# Mutating a nanobody against a bacterial regulatory protein

Target, a bacterial regulatory protein: MMISIGYRNYLLAERIVAIVSPETRPTRNLIAGAKERGMLVDATMGKKTKSVIVTNSNHVVLSANSADTIVHRIEMSGEKIRVDEEN

Starting nanobody, numbered sequentially along the chain: QVQLQESGGGLVQAGGSLRLSCAASGSTFRLFFMGWYRQAPGKEREFVAGIFGNTLPVYADSVKGRFTISRDNDTVYLQMNSLKPEDTAVYYCAADLLSRGGVASGEEYWGQGTQVTVSS

Co-folded model of the target and the binder:
Amino acid sequence: MMISIGYRNYLLAERIVAIVSPETRPTRNLIAGAKERGMLVDATMGKKTKSVIVTNSNHVVLSANSADTIVHRIEMSGEKIRVDEEN
Amino acid sequence: QVQLQESGGGLVQAGGSLRLSCAASGSTFRLFFMGWYRQAPGKEREFVAGIFGNTLPVYADSVKGRFTISRDNDTVYLQMNSLKPEDTAVYYCAADLLSRGGVASGEEYWGQGTQVTVSS
Repeated sequence: MMISIGYRNYLLAERIVAIVSPETRPTRNLIAGAKERGMLVDATMGKKTKSVIVTNSNHVVLSANSADTIVHRIEMSGEKIRVDEEN
Repeated sequence: QVQLQESGGGLVQAGGSLRLSCAASGSTFRLFFMGWYRQAPGKEREFVAGIFGNTLPVYADSVKGRFTISRDNDTVYLQMNSLKPEDTAVYYCAADLLSRGGVASGEEYWGQGTQVTVSS
């Protein structure tokens, strides 16, 4: 099932392992490591990062949507993904 | 509830090695992040190394290449090689939980700390 992570970017919900805060030092180091490995996906379109998504493929995905917004979309599993939520 | 128990601290000569362990017990379901912070006298606590899930280690720049973190289920290990006097600190194990739905819950747990002293 696909969910929106903002700006017409989509992620398979079943590939999400965790959604973590962008504000902690370990998370900042996680982001930097993913960038060095070529495994960072920046889906913020230049806006402030509000959530950091870890996938089961060890990609790190940056979203301008809050963790609560993304969780709400996951909990509404089976509903259509709303492409206009961030636009 | 999660309890964290550190072990392996002690006194070591500069250039030496120590291995820290931290065992988590209790309701360890959804332990996603486990790691180590340290605090030297008169300084703020700083991040040392951690591991997200079982596969994503992260390190502070000051310890890269000298320290190695690993995890076996609910136990995290920190191998500290080439120790320097500036590594002297109390080392704290930390763990962060995910809530239902896989989001960091804001619940964090800390061990009581283990002293590491590196003499010149």

Nothing here is measured: all structures and effects on binding are a model's predictions.

## 1. Phe52Leu

Phe52Leu, in the binder's CDR2, is strongly disfavored by the calculation. The phenylalanine rests against target Pro26 and Leu30, whereas the mutant cannot be placed reliably on the target. Leucine may be too small to cover this nonpolar stretch of helix.

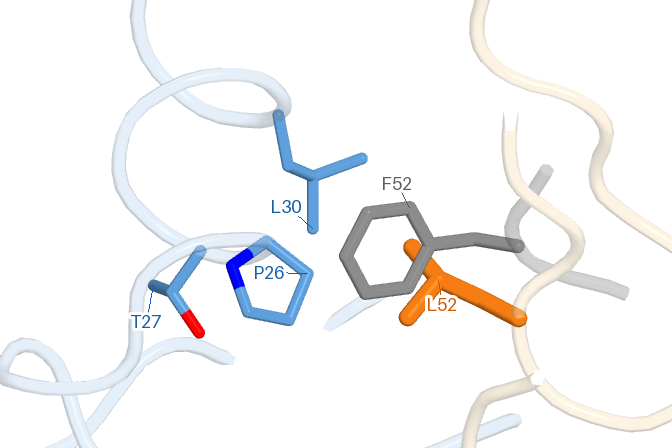
Phe52Leu beside target Pro26, Thr27 and Leu30, with the old side chain gray, the new one orange and target residues blue. Only one of the repeated predictions is pictured each time, with dashes for its possible hydrogen bonds; the text goes by what most predictions agree on, which may be fewer bonds.

## 2. Val58His

For Val58His in CDR2, the predicted effect is strongly negative. Valine touches target Asn29 and Leu30, and with histidine no dependable binding mode emerges. A larger, polar ring probably fits poorly against this helix.

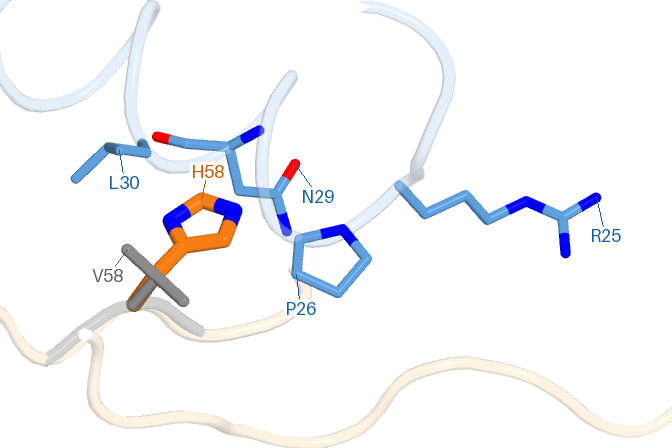
Val58His, laid onto the earlier design's pose, with target Arg25, Pro26, Asn29 and Leu30.

## 3. Val103Leu

Val103Leu in CDR3 is computed to be unfavorable. Valine sits among target Ile19, Ala67 and Val71, while the mutant's placement is uncertain. Both side chains are hydrophobic, so leucine's extra length or different branching may be responsible.

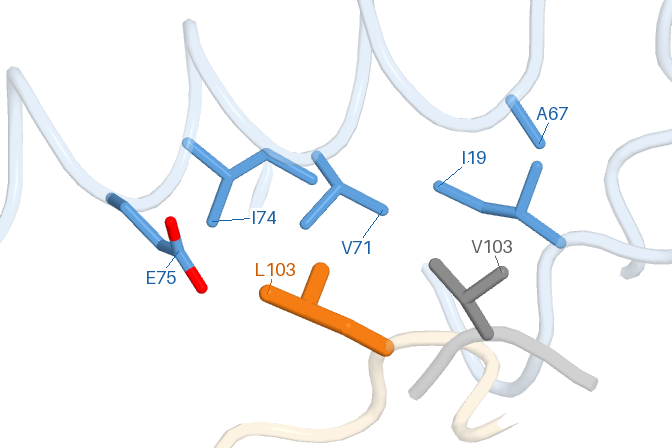
Val103Leu with target Ile19, Ala67, Val71, Ile74 and Glu75.

## 4. Phe32Tyr

The calculation strongly disfavors Phe32Tyr in CDR1. The original ring lies on a nonpolar patch of target strand residues, Val17, Ala18, Val20 and Val54. The mutant yields no trustworthy complex, perhaps because burying a hydroxyl there is costly.

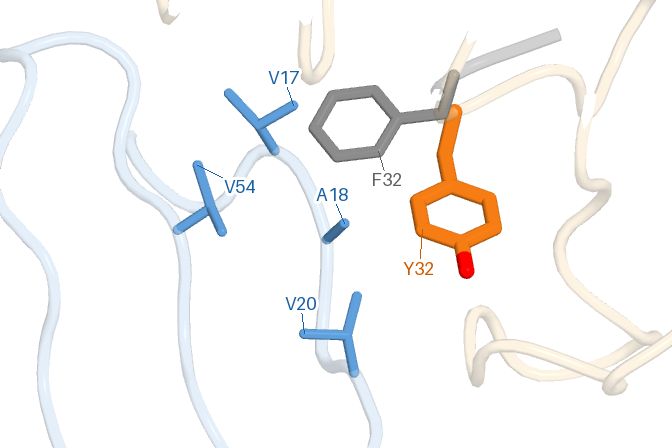
Phe32Tyr with target Val17, Ala18, Val20 and Val54.

## 5. Phe32Pro

Phe32Pro is computed to be roughly neutral and is not kept. Of the ring's target partners, proline retains only Ala18, and the binder shifts. Binder Phe52 gains target Val20 and binder Val58 gains target Pro26. Meanwhile, binder Phe47 and Leu98 leave target Asn29 and Ala18, respectively, and binder Gly102 loses its backbone hydrogen bond to target Ile19. The new packing may offset these losses.

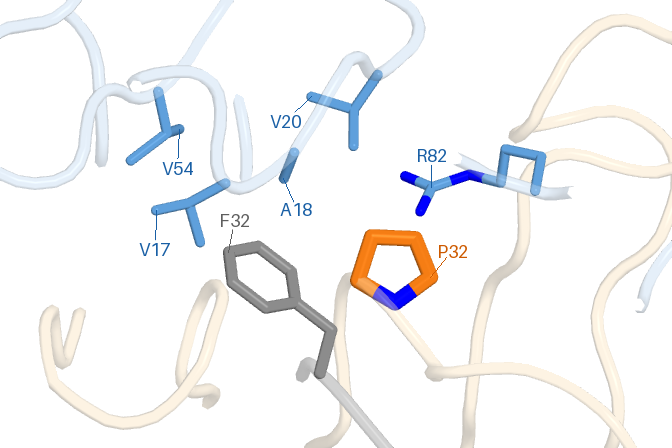
Phe32Pro with target Val17, Ala18, Val20, Val54 and Arg82.

## 6. Phe32Ala + Ala104Ile

The predicted effect of Phe32Ala + Ala104Ile is negative. The first mutation removes the ring from the target's strand patch. The second enlarges a CDR3 alanine that touches target Val20 and shares a backbone hydrogen bond with target Ile19. The resulting geometry is unreliable, and neither mutation can be blamed alone.

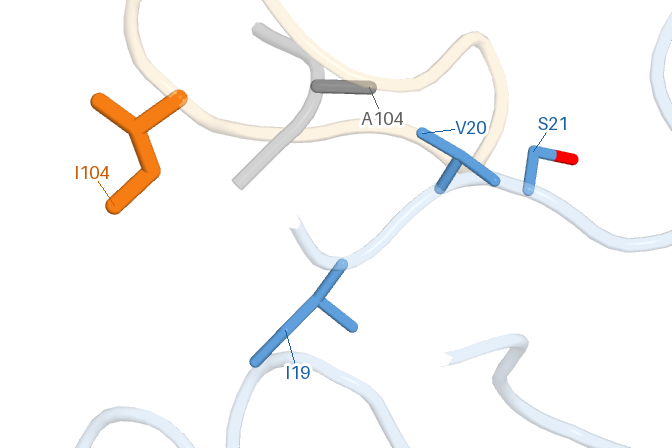
Ala104Ile, laid onto the earlier design's pose, with target Ile19, Val20 and Ser21.

## 7. Val58Leu + Val103Met

Val58Leu + Val103Met is computed to be highly unfavorable. Binder Val58 meets target Asn29 and Leu30, and binder Val103 meets target Ile19, Ala67 and Val71. The model finds no convincing arrangement for the mutant. Longer side chains may crowd either site or both.

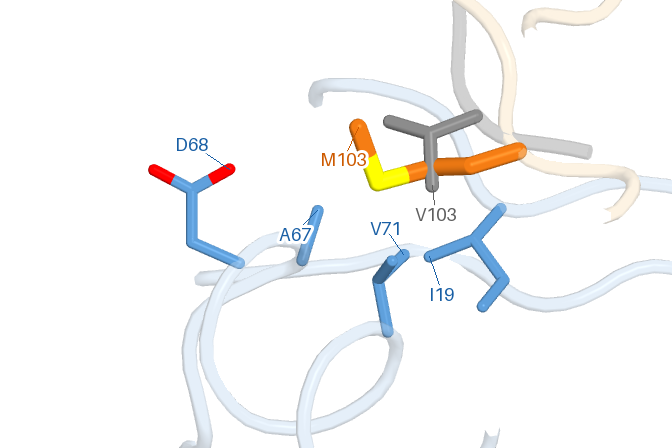
Val103Met with target Ile19, Ala67, Asp68 and Val71.

## 8. Gly102Leu

Gly102Leu in CDR3 is favored by the calculation. Glycine offers only a backbone hydrogen bond to target Ile19. Leucine preserves it and adds packing against target Ile16 and Val17, probably burying nonpolar surface beside the paired backbones. This mutant becomes the best design so far.

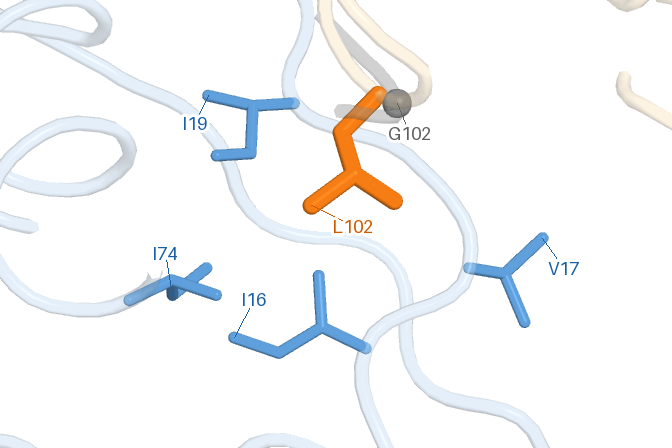
Gly102Leu with target Ile16, Val17, Ile19 and Ile74.

## 9. Phe52Tyr

Phe52Tyr has a strongly negative predicted effect. In the best design so far, this ring contacts target Val20, Pro26 and Leu30; with tyrosine, the binder's position is unresolved. The added hydroxyl plausibly lacks a partner in these nonpolar surroundings.

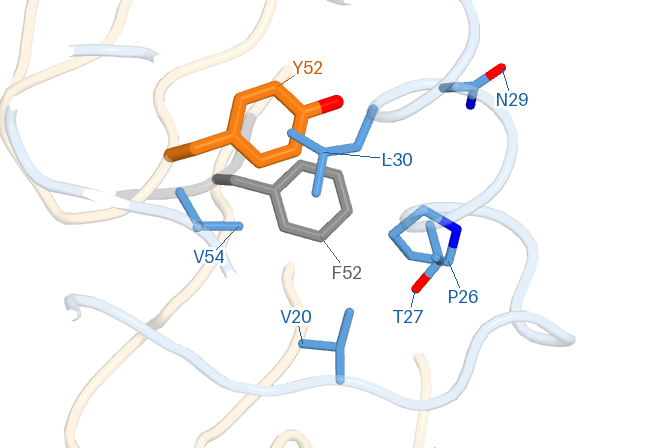
Phe52Tyr with target Val20, Pro26, Thr27, Asn29, Leu30 and Val54.

## 10. Leu31Ile + Leu97Gly

Leu31Ile + Leu97Gly, in CDR1 and CDR3 respectively, is computed to be favorable. Neither position touches the target consistently before or after, so the contacts do not explain the gain. Both mutations are carried forward, with their separate contributions unknown.

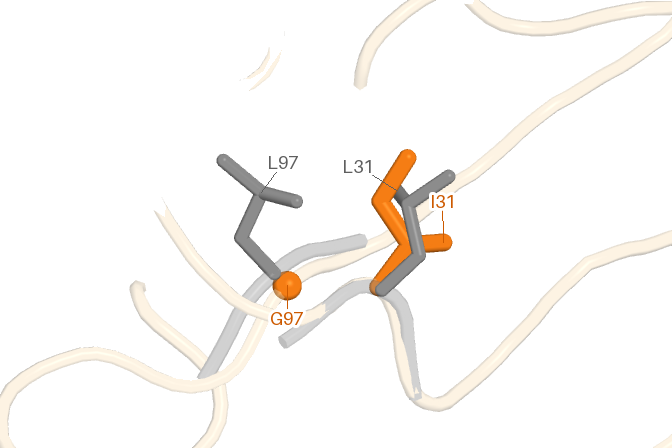
Leu31Ile + Leu97Gly, with no target residue near enough to be drawn.

## 11. Asn54Gly + Val58Asn

The CDR2 pair Asn54Gly + Val58Asn is heavily disfavored by the calculation. Binder Asn54 has no lasting target contact, while binder Val58 leans on target Asn29 and Leu30. The mutant has no well-defined placement. Lost hydrophobic packing is a plausible cause, although glycine could also loosen the loop.

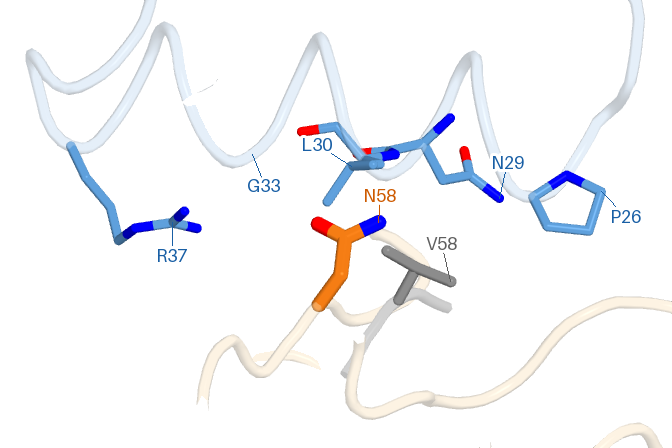
Val58Asn with target Pro26, Asn29, Leu30, Gly33 and Arg37.

## 12. Glu108Leu

For Glu108Leu in CDR3, the predicted effect is strongly positive. Glutamate only grazes target Thr24, and leucine makes no persistent contact. Elsewhere, binder Val58 reaches target Pro26, and binder Ala104 gains a backbone hydrogen bond with target Ser21. The benefit therefore seems indirect, perhaps through the way CDR3 settles. The mutation joins the best design so far.

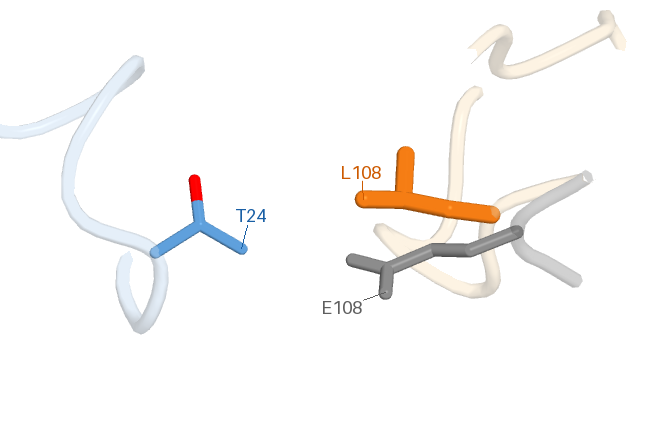
Glu108Leu with target Thr24.

## 13. Phe52Trp

Phe52Trp is computed to be very unfavorable. The larger ring keeps target Pro26 and Leu30 but trades Val20 for Asn29. Binder Phe47 moves from target Arg25 and Pro26 to Asn29, and binder Val58 exchanges target Pro26 for Gly33. Tryptophan appears to displace its neighbors along the helix, and a new salt bridge from binder Lys64 to target Glu36 does not compensate.

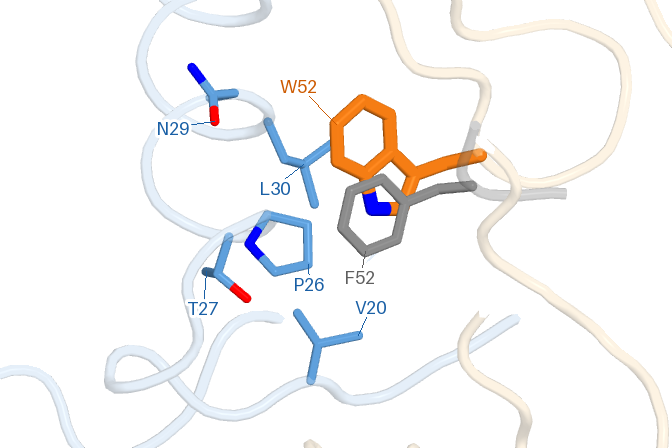
Phe52Trp with target Val20, Pro26, Thr27, Asn29 and Leu30.

## 14. Leu102Ile

Leu102Ile leaves the prediction essentially unchanged. Both isomers touch target Ile16 and Ile19 in the current complex and hold the backbone hydrogen bond to the latter. Branching seems to matter little here, and leucine stays.

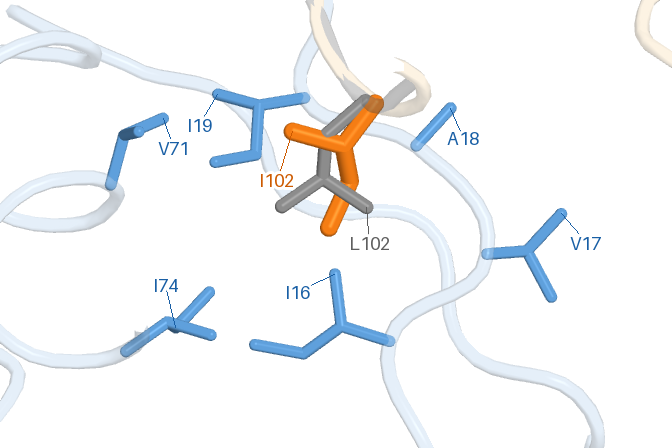
Leu102Ile with target Ile16, Val17, Ala18, Ile19, Val71 and Ile74.

## 15. Leu102Met

The calculation is about indifferent to Leu102Met. Methionine keeps the hydrogen bond and packing with target Ile19, but touches target Ile74 instead of Ile16. Binder Arg100 gains a salt bridge to target Glu75, and binder Ala104 contacts target Val20. These changes bring no clear net gain, so leucine is retained.

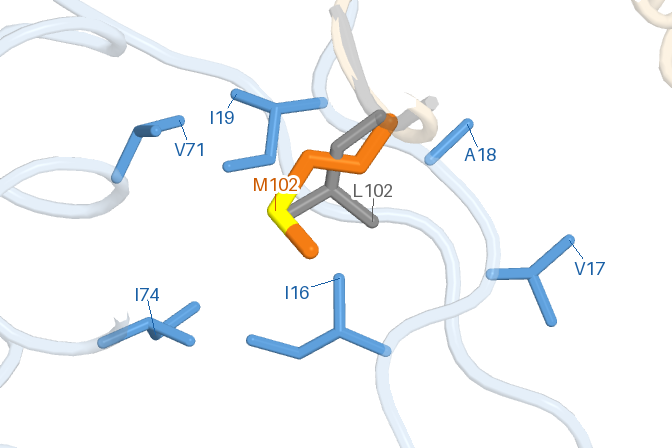
Leu102Met with target Ile16, Val17, Ala18, Ile19, Val71 and Ile74.

## 16. Val58Asp

Val58Asp has a large negative predicted effect. Valine now nestles against target Pro26, Asn29 and Leu30, whereas the mutant cannot be positioned with confidence. A carboxylate would probably shed water here without meeting a compensating charge.

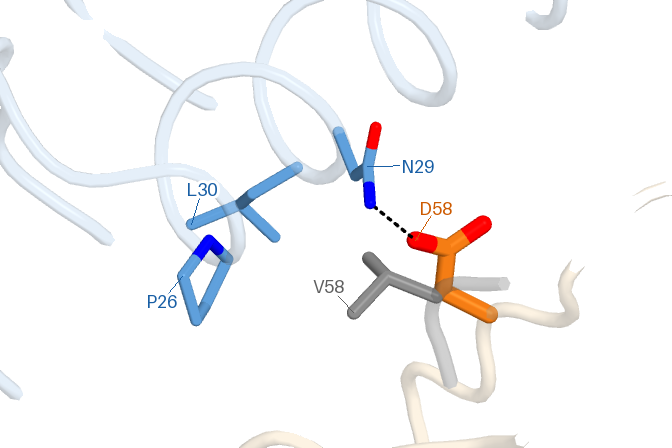
Val58Asp with target Pro26, Asn29 and Leu30.

## 17. Phe32Trp + Phe52Asn

The calculation sharply disfavors Phe32Trp + Phe52Asn. Binder Phe32 covers the target's strand patch, and binder Phe52 spans target Val20, Pro26 and Leu30. Enlarging one ring and replacing the other with a small amide leaves no credible modelled complex. The single mutants at position 52 suggest that losing that ring could suffice, but the effects are not separated.

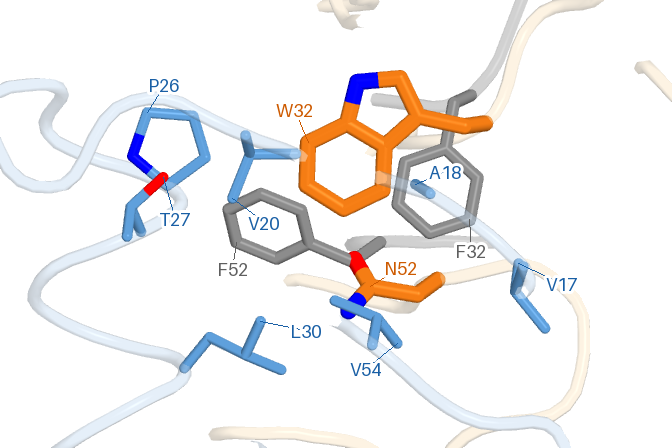
Phe32Trp + Phe52Asn with target Val17, Ala18, Val20, Pro26, Thr27, Leu30 and Val54.

## 18. Phe33Gln + Tyr59Ile

Phe33Gln + Tyr59Ile is computed to be strongly unfavorable. In CDR1, glutamine only brushes target Pro26, where phenylalanine sat against it. In CDR2, position 59 loses its backbone hydrogen bond to target Asn29. Binder Arg100 also leaves target Val71, and binder Ala104 loses its bond to target Ser21 while gaining contact with target Val20. The disturbance thus reaches CDR3, though either mutation could be its source.

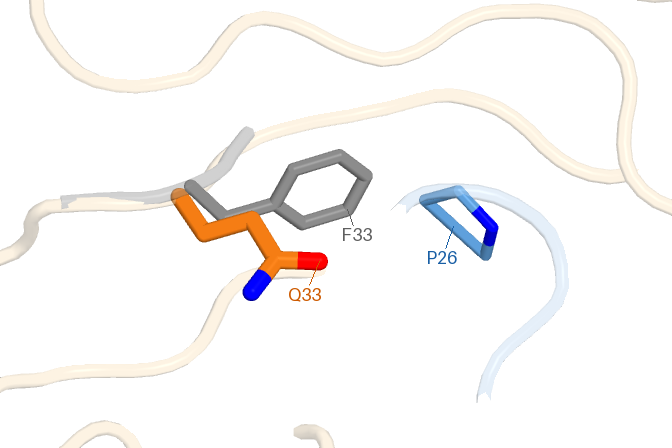
Phe33Gln with target Pro26.

## 19. Phe52Leu + Tyr59Asn

The predicted effect of Phe52Leu + Tyr59Asn is strongly negative. Leucine keeps target Leu30 but misses Val20 and Pro26, and the backbone bond from position 59 to target Asn29 fades to a marginal contact. Binder Phe32 loses target Val20 and Val54, and binder Ala104 again swaps its bond to target Ser21 for packing on Val20. Phe52Leu alone was strongly disfavored in the starting design, so it may account for much of this.

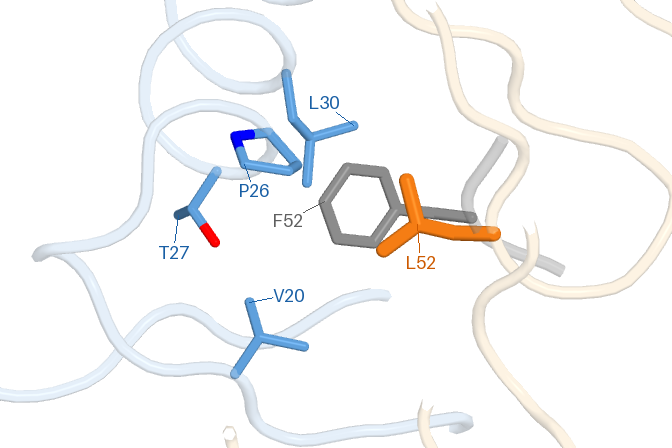
Phe52Leu with target Val20, Pro26, Thr27 and Leu30.

## The final design

The best design overall carries Leu31Ile + Leu97Gly + Gly102Leu + Glu108Leu. The calculation strongly favors it over the start, and its interface is predicted with confidence.

Final sequence: QVQLQESGGGLVQAGGSLRLSCAASGSTFRIFFMGWYRQAPGKEREFVAGIFGNTLPVYADSVKGRFTISRDNDTVYLQMNSLKPEDTAVYYCAADGLSRGLVASGELYWGQGTQVTVSS

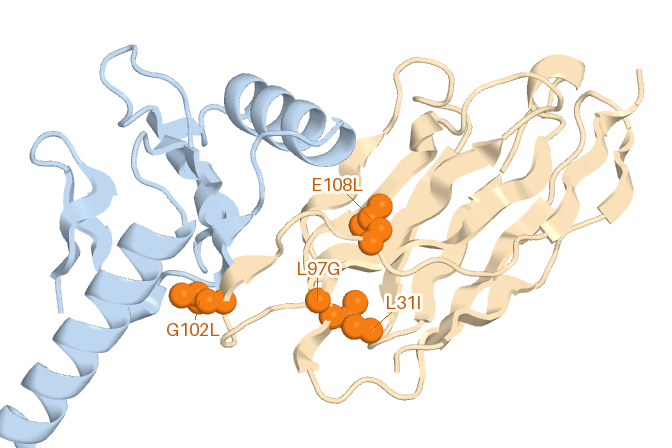
The whole final complex, with the target pale blue, the binder pale orange and side chains that differ from the start as orange spheres.

## What this target wants from a binder

The predictions favor closely fitted nonpolar side chains on the target helix bearing Pro26 and Leu30. Binder position 52 prefers phenylalanine to leucine, tyrosine or tryptophan, and position 58 prefers compact valine to histidine or aspartate. Binder Phe33, Phe47 and Leu56 complete this face, with hydrogen bonds from binder Thr55 to target Asn58 and from the backbone of binder Tyr59 to target Asn29.

On the target's strands, they favor phenylalanine over tyrosine at binder position 32, although proline is tolerated in a shifted pose. They also favor pairing the backbone of binder positions 102 and 104 with target Ile19, and of 104 with target Ser21. Leucine, isoleucine and methionine serve about equally at 102, while valine is preferred to leucine at 103. Nearby, binder Arg100 forms a modelled salt bridge with target Asp68.

Positions without steady contact also matter: the predictions favor binder Leu108 and the pair Ile31 and Gly97. They argue against adding polarity or bulk to the already packed positions, and against treating an extra salt bridge as a sign of improvement.